The target was a DUF924 domain-containing protein from Alphaproteobacteria, possibly one domain of a longer chain. Its site was mostly helical, with aromatic and aliphatic patches set among charged side chains.

Target sequence: MNMLTDSHDAVTADWAAALLDFWFNQVGEAGWWSHDPALDKLCAARFETLWAKKQALPPDAFLDRADDALAAVLLFDQLPRNMFRGAAQAFATDALARGVARGAIAQGYDIQIGGTGRLFFYMPFQHSEALEDQQLSLTLFEGAGDPQSLEFAREHHSIIARFGRFPHRNDALGRETRPEEREAASHGLHW

Starting minibinder, 63 residues: MSFFEEWFRSGRYRRMASSFIERNPGTENGIRIRELLERVDRSGDEEVKEELLRLLMKIIFRI

A model of the two together, with the target as the first chain:
């Protein structure tokens, strides 16, 4: 038996602490926006089983503490994009992440966490293909006072405003690409 | 007007490049974006603009 693999199963009692330590202290800015197959494999090894089990729970199951809520948002919004890159599963828990983020914001957990963690609470809304969620995203990122993050939120909003969806997701989701989407879809193909 | 023509004419690519560089200056992507942006500013070369666009789009779609 591989004792390291067993000891790193993310079904531990304090799964949120382990996930937050991984994302913020081990991965960090150097890895968050990289395209790194080794990191993708590590994310899957550490968190795929946890993701599969926790996604059956409703959003309010993650709202007991601010750290639980942030870890859940990362588990459902960010980690699937590493673990399932190029596949529909990358987006399968986006709605759950938004539900947790809404509840967390209602309880003030975004303000309580602050800093970069606050920005991750808002990312599920900038990932939504609903224009209403994109508008909320802009409001939330404006409130955070981080001009760099707001600039990226504005670009996500502009893509939804123009196309009604993210064309780079079309292949993964089995959606036919419209003529006006071809340029954006082709440049996003290798995300 | 195509999506990328709007993007270049509006200056959005510069703001996104600068924002990423500011937050991620020592990362592989931050270094590469800085290099590409400097070349675009110096020469206006269309192939360099296209490479910068592809890299920025890849990053935006991951974020």

Every structure here, and every gain, loss or neutral effect, was computed rather than measured.

The first mutant, p.Ile60Met, was predicted to bind better than the start. In the binder's fourth helix, Ile60 had rested on target Phe152 and Glu155, with a backbone hydrogen bond to His156. Methionine kept all this and also packed against target His156 and Ile159, suggesting that a longer, unbranched chain fitted the surface better. This mutant became the current lead.

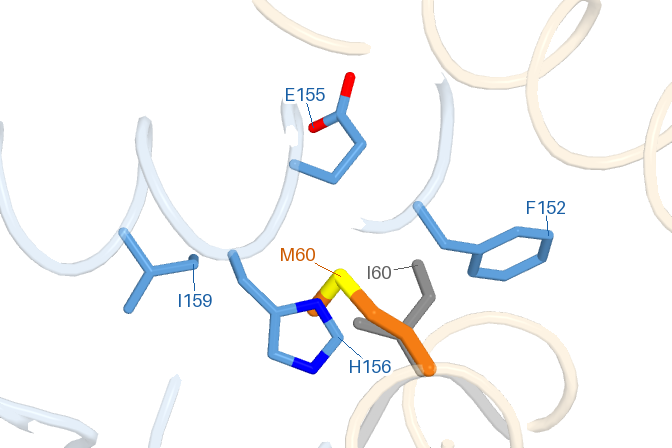
The change p.Ile60Met, with the old side chain gray, the new one orange, and target Phe152, Glu155, His156 and Ile159 blue. In every panel, a dashed line is a polar contact in that particular model; some don't hold up in repeat predictions, and the text doesn't count them.

With p.Phe3Trp, p.Met16Val and p.Ile63Arg, predicted affinity rose, and all three were kept. In the first helix, Trp3 retained phenylalanine's contacts with target Ile159, Arg162 and Phe163 and extended to Ala184 and His187. Val16, in the second helix, met target Phe152 and Glu155 as methionine had. The terminal Ile63 had lain against target Trp33 and Phe152, whereas arginine settled among Trp23, Trp32 and Trp33, hydrogen-bonding to Gln78, Asn82 and the Trp32 backbone. Arginine suits such aromatic, polar surroundings, though its contribution was not isolated.

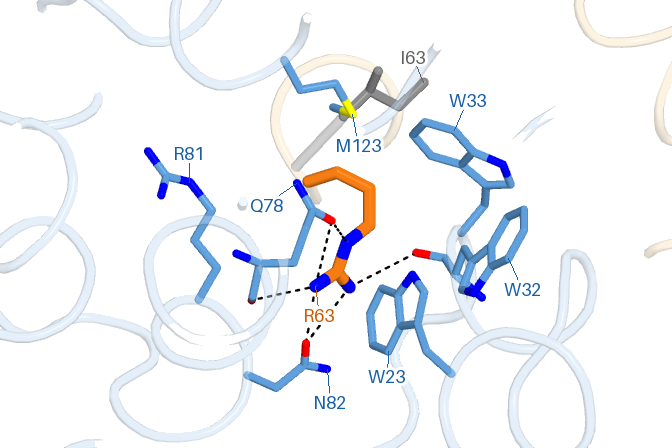
The change p.Ile63Arg among target Trp23, Trp32, Trp33, Gln78 and Asn82.

The mutant combining p.Trp3Tyr, p.Phe4Val, p.Val16Ala and p.Arg54Glu was far inferior to the current lead by the score. Tyr3 gained a hydrogen bond to target Glu155 but gave up Phe163, Ala184 and His187, and Val4 lacked the backbone bond to target Glu183. Ala16 fell short of target Phe152 and Glu155, while Glu54 only grazed target His187. Shrinking several side chains together probably sacrificed too much packing.

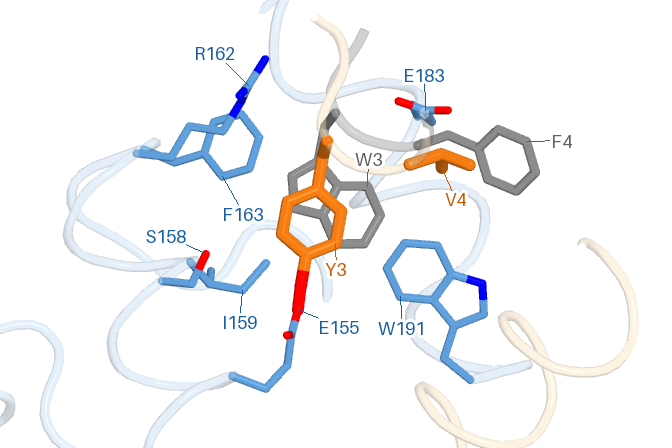
The changes p.Trp3Tyr and p.Phe4Val with target Glu155, Ile159, Arg162, Phe163 and Glu183.

Together, p.Met1Ser, p.Ser2Ala and p.Lys58Arg were predicted to diminish binding greatly. In the current lead, the first two residues only brushed the target, and Lys58 leaned on target His35. The mutant could not be placed reliably, so contacts offered no explanation.

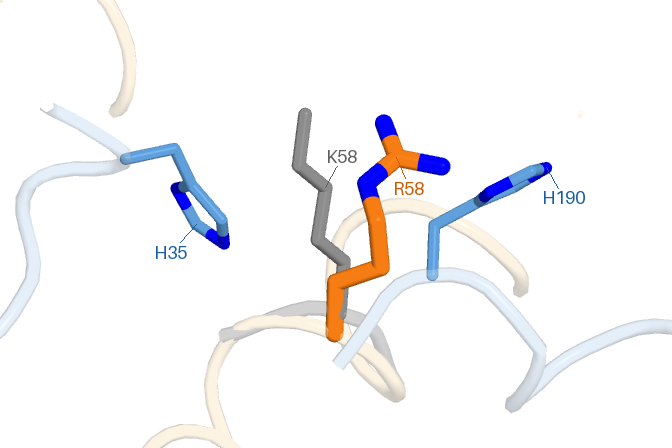
The change p.Lys58Arg, overlaid on the current lead's pose, with target His35 and His190.

For p.Glu6Asn, p.Arg15Gln, p.Arg23Pro and p.Glu50Pro, predicted affinity fell steeply. Salt bridges had joined binder Glu6 to target Arg162, binder Arg15 to target Glu151, and binder Arg23 to target Glu29 and Asp146. No dependable pose emerged. Removing those charges could have been responsible, as could putting proline, a helix breaker, into the second and fourth helices.

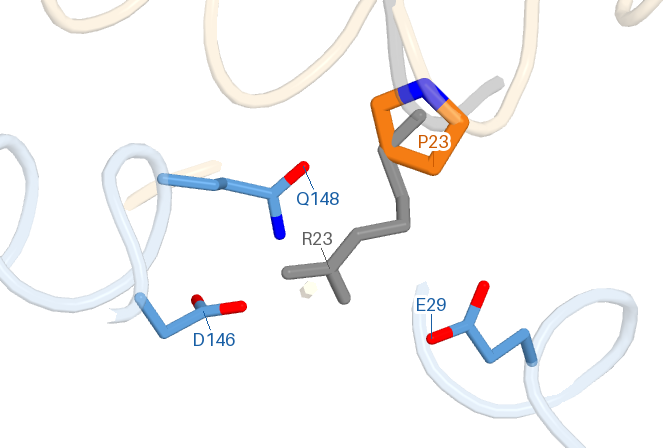
The change p.Arg23Pro, overlaid on the current lead's pose, with target Glu29, Asp146 and Gln148.

A mutant carrying p.Phe4Tyr, p.Val16Ile, p.Asn29Tyr and p.Met57Gln was predicted to bind much worse. Tyr4 packed against target His187 instead of Glu183, and Ile16 lost target Phe152. In the third helix, Tyr29 traded a hydrogen bond to the target's Trp33 backbone for packing on Trp33 and Ser34. Polar Gln57 scarcely reached target His187 and Gly188, where methionine had rested. Any of these losses might have mattered.

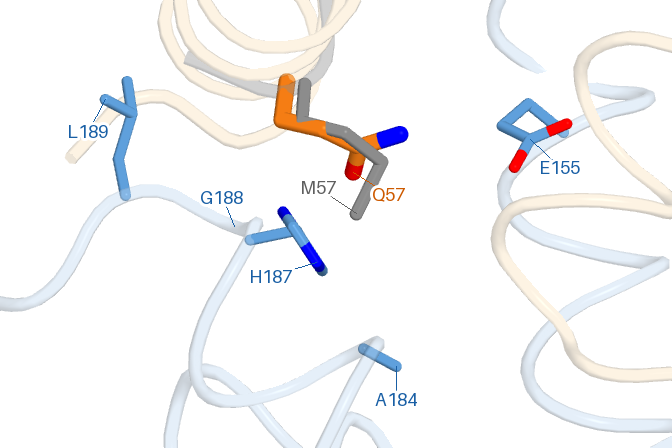
The change p.Met57Gln with target Glu155, His187 and Gly188.

On its own, p.Glu50Leu was far inferior by the score. Glu50, in the fourth helix, had only skimmed target His187, and leucine found no lasting partner. Elsewhere, binder Trp3 and Leu53 lost their packing on that histidine, while a few other contacts formed. The direct contacts did not explain so large a drop, which suggested an indirect effect on how the binder sat.

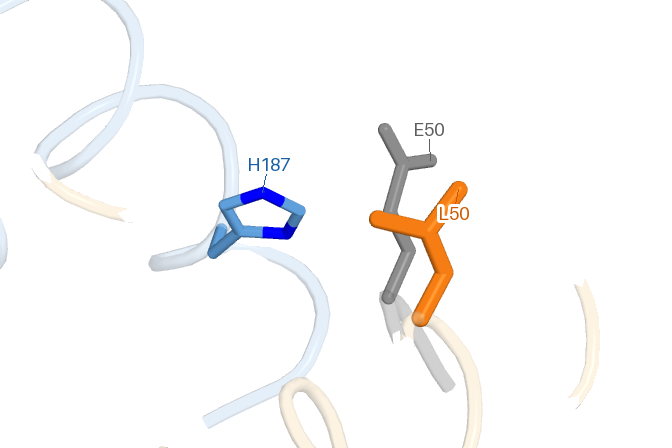
The change p.Glu50Leu with target His187.

The change p.Leu53Tyr was predicted to diminish binding sharply. Leu53, one turn further along the same helix, had packed against target His187. A bulkier ring may not have fitted there, but the mutant's placement was too uncertain to tell.

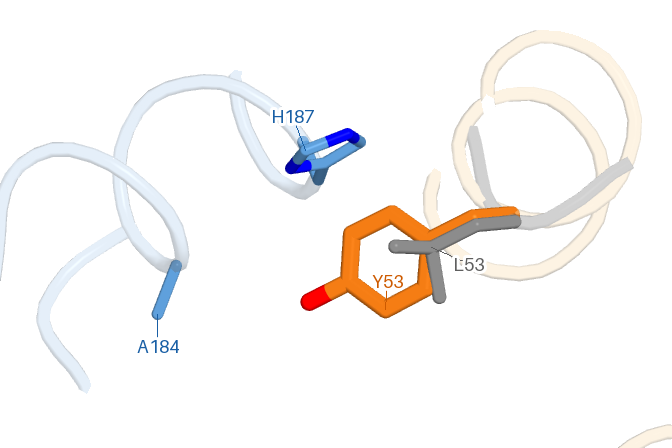
The change p.Leu53Tyr, overlaid on the current lead's pose, with target Ala184 and His187.

The combination of p.Phe4Thr, p.Ser19Ala, p.Lys58Glu and p.Arg62Asp was superior by the score and became the current lead. In the binder's tail, Arg62 had made several contacts, including a salt bridge to target Asp40, but sat near the positive target Arg85. Aspartate gave those up for a salt bridge with Arg85, plausibly turning repulsion into attraction. The other changes may have shared the credit: Thr4 replaced packing on target Glu183 with a side-chain hydrogen bond, Ala19 reached target Pro147 as well as Gln148, and Glu58 lay against target Trp191 instead of His35.

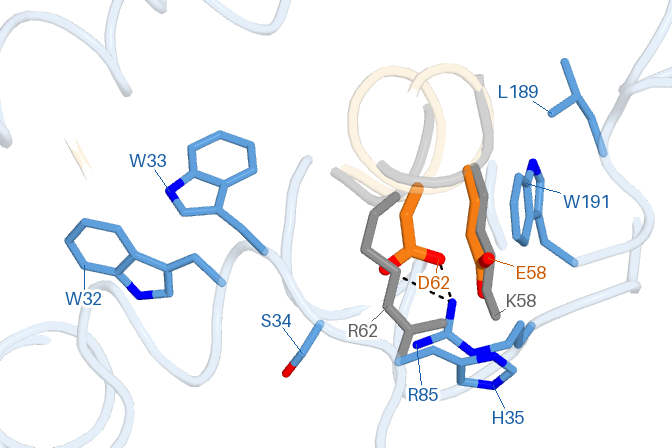
The changes p.Arg62Asp and p.Lys58Glu with target Trp33, His35, Arg85 and Trp191.

Next, p.Thr4Phe, p.Trp7Phe, p.Gly26Asn and p.Arg54Glu were predicted to boost binding, and all were carried forward. The restored Phe4 exchanged threonine's hydrogen bonds for packing on target Glu183, Ala184 and His187. Phe7 packed against target Glu155, to which tryptophan had hydrogen-bonded. Loop position 26 stayed clear of the target, while Glu54 met target His187 where arginine had lost steady contact. The same p.Arg54Glu had appeared in a rejected mutant, a reminder that a group's outcome cannot be assigned to each member.

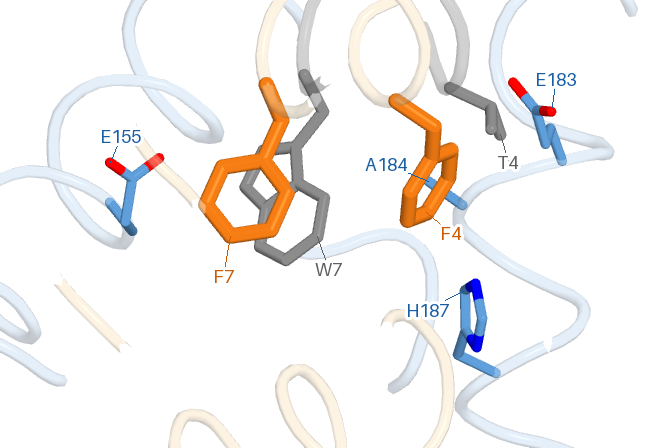
The changes p.Thr4Phe and p.Trp7Phe with target Glu155, Glu183, Ala184 and His187.

With p.Ser2Gln, p.Glu54Lys and p.Phe61Lys, predicted affinity fell far below that of the current lead. Binder Phe61 had nestled among target Glu155, His156, Ile159, Phe166 and His168, and lysine kept only His168. Gln2 lost serine's hydrogen bond to target Glu183, Lys54 met target Leu189 instead of His187, and the whole binder shifted. A charge was probably a poor match for the ring's largely nonpolar pocket.

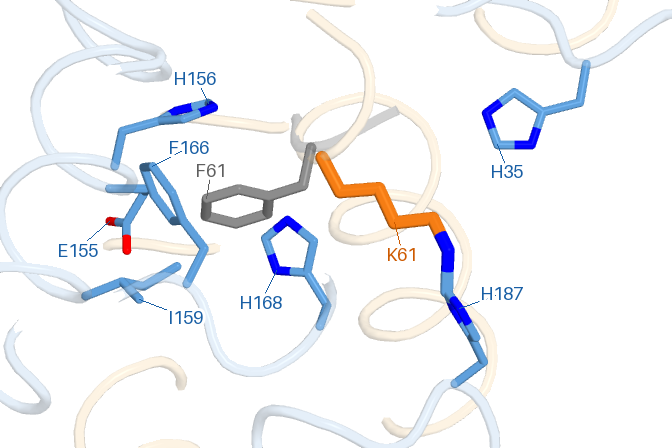
The change p.Phe61Lys with target Glu155, His156, Ile159, Phe166 and His168.

The mutant with p.Phe4Met, p.Arg23Gln, p.Glu58Lys and p.Phe61Ala was predicted to bind far worse. Ala61 left that same pocket, touching target Trp191 instead. Gln23 offered a hydrogen bond to target Asp146 in place of arginine's salt bridges, Met4 lost target Ala184 and His187, and Lys58 regained target His35. The result again suggested a need for the Phe61 ring, although neither mutant tested it alone.

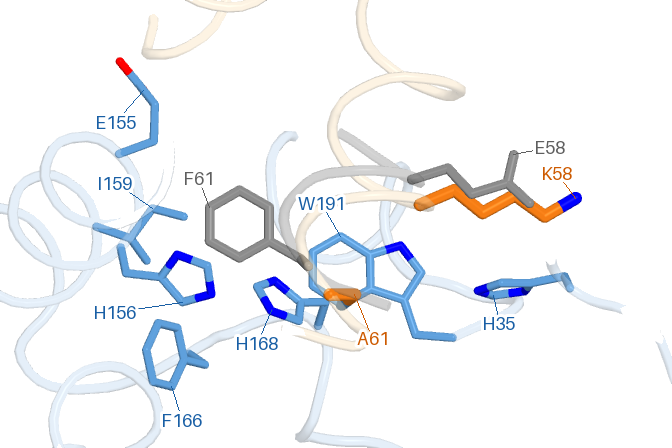
The changes p.Phe61Ala and p.Glu58Lys with target His35, Ile159, Phe166, His168 and Trp191.

By itself, p.Arg12Asn was inferior by the score. Arg12, in the second helix, had both packed against target Glu155 and formed a salt bridge with it. The shorter, neutral asparagine managed only a hydrogen bond, apparently an incomplete substitute.

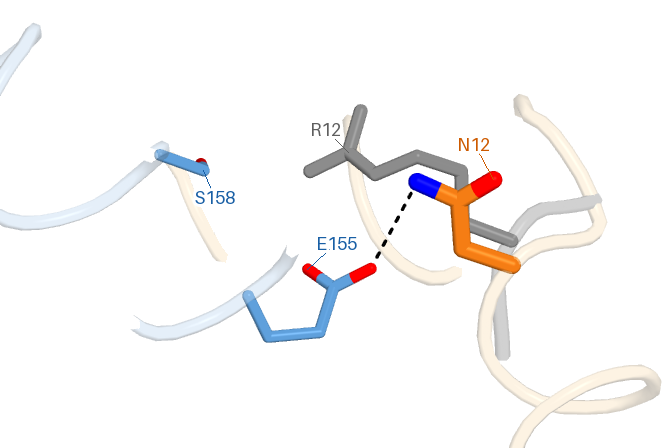
The change p.Arg12Asn with target Glu155 and Ser158.

Combining p.Arg12Glu, p.Glu58Met and p.Asp62Lys was predicted to diminish binding severely. No trustworthy pose was found. Glu58 had hardly touched target His35, but binder Arg12 and Asp62 had paired with target Glu155 and Arg85, respectively. Reversing both charges likely made those pairs repulsive.

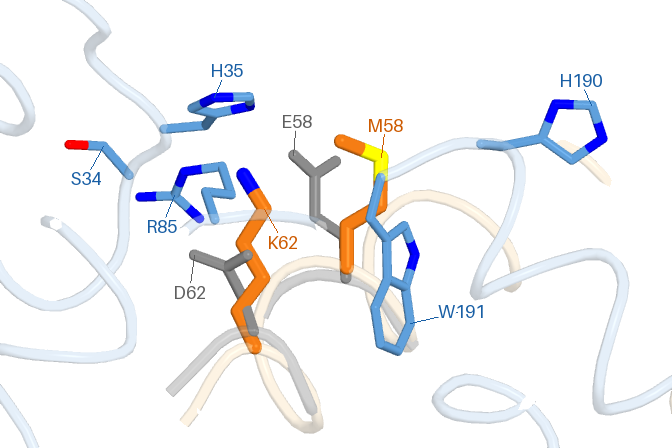
The changes p.Asp62Lys and p.Glu58Met, overlaid on the current lead's pose, with target His35, Arg85 and Trp191.

The change p.Glu54Ser left predicted affinity about the same and was not adopted. Serine barely reached target His187, against which glutamate had packed, so that contact seemed to contribute little.

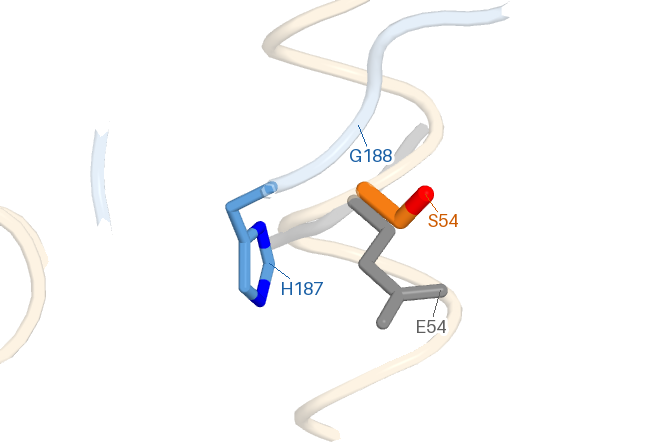
The change p.Glu54Ser with target His187 and Gly188.

The best design overall was the mutant that introduced p.Thr4Phe, p.Trp7Phe, p.Gly26Asn and p.Arg54Glu. It was predicted to bind far better than the start, with a confidently modelled interface. Its net changes were p.Phe3Trp, p.Trp7Phe, p.Met16Val, p.Ser19Ala, p.Gly26Asn, p.Arg54Glu, p.Lys58Glu, p.Ile60Met, p.Arg62Asp and p.Ile63Arg.

Final sequence: MSWFEEFFRSGRYRRVASAFIERNPNTENGIRIRELLERVDRSGDEEVKEELLELLMEIMFDR

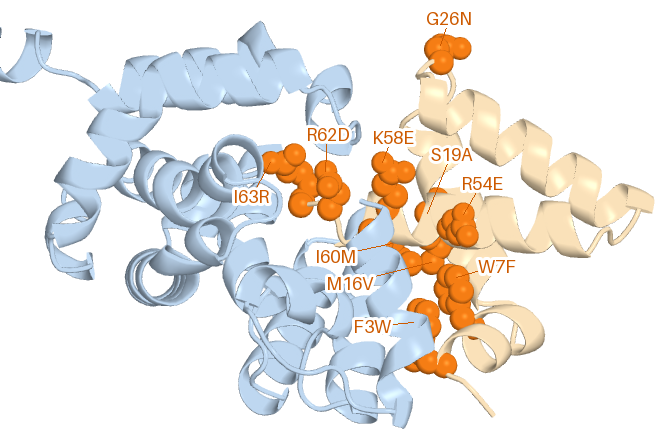
The final complex, with the target pale blue, the binder pale orange, and side chains that differ from the start as orange spheres.

The predictions favored a binder anchored by its last four residues: methionine at 60 against target Phe152 and Glu155, an aromatic ring at 61 beside target Ile159 and Phe166, an acid at 62 facing target Arg85, and arginine at 63 among the target's tryptophans. They also favored large aromatics at binder positions 3 and 4, valine at 16, and complementary charges, with an acid at 6 and arginines at 12, 15 and 23. Of these preferences, only those at 12 and 60 rested on single changes. The predictions argued against removing or reversing those paired charges, shrinking or charging position 61, and placing proline in helices. They also disfavored leucine at 50 and tyrosine at 53, even though both positions lay at the fringe of the interface.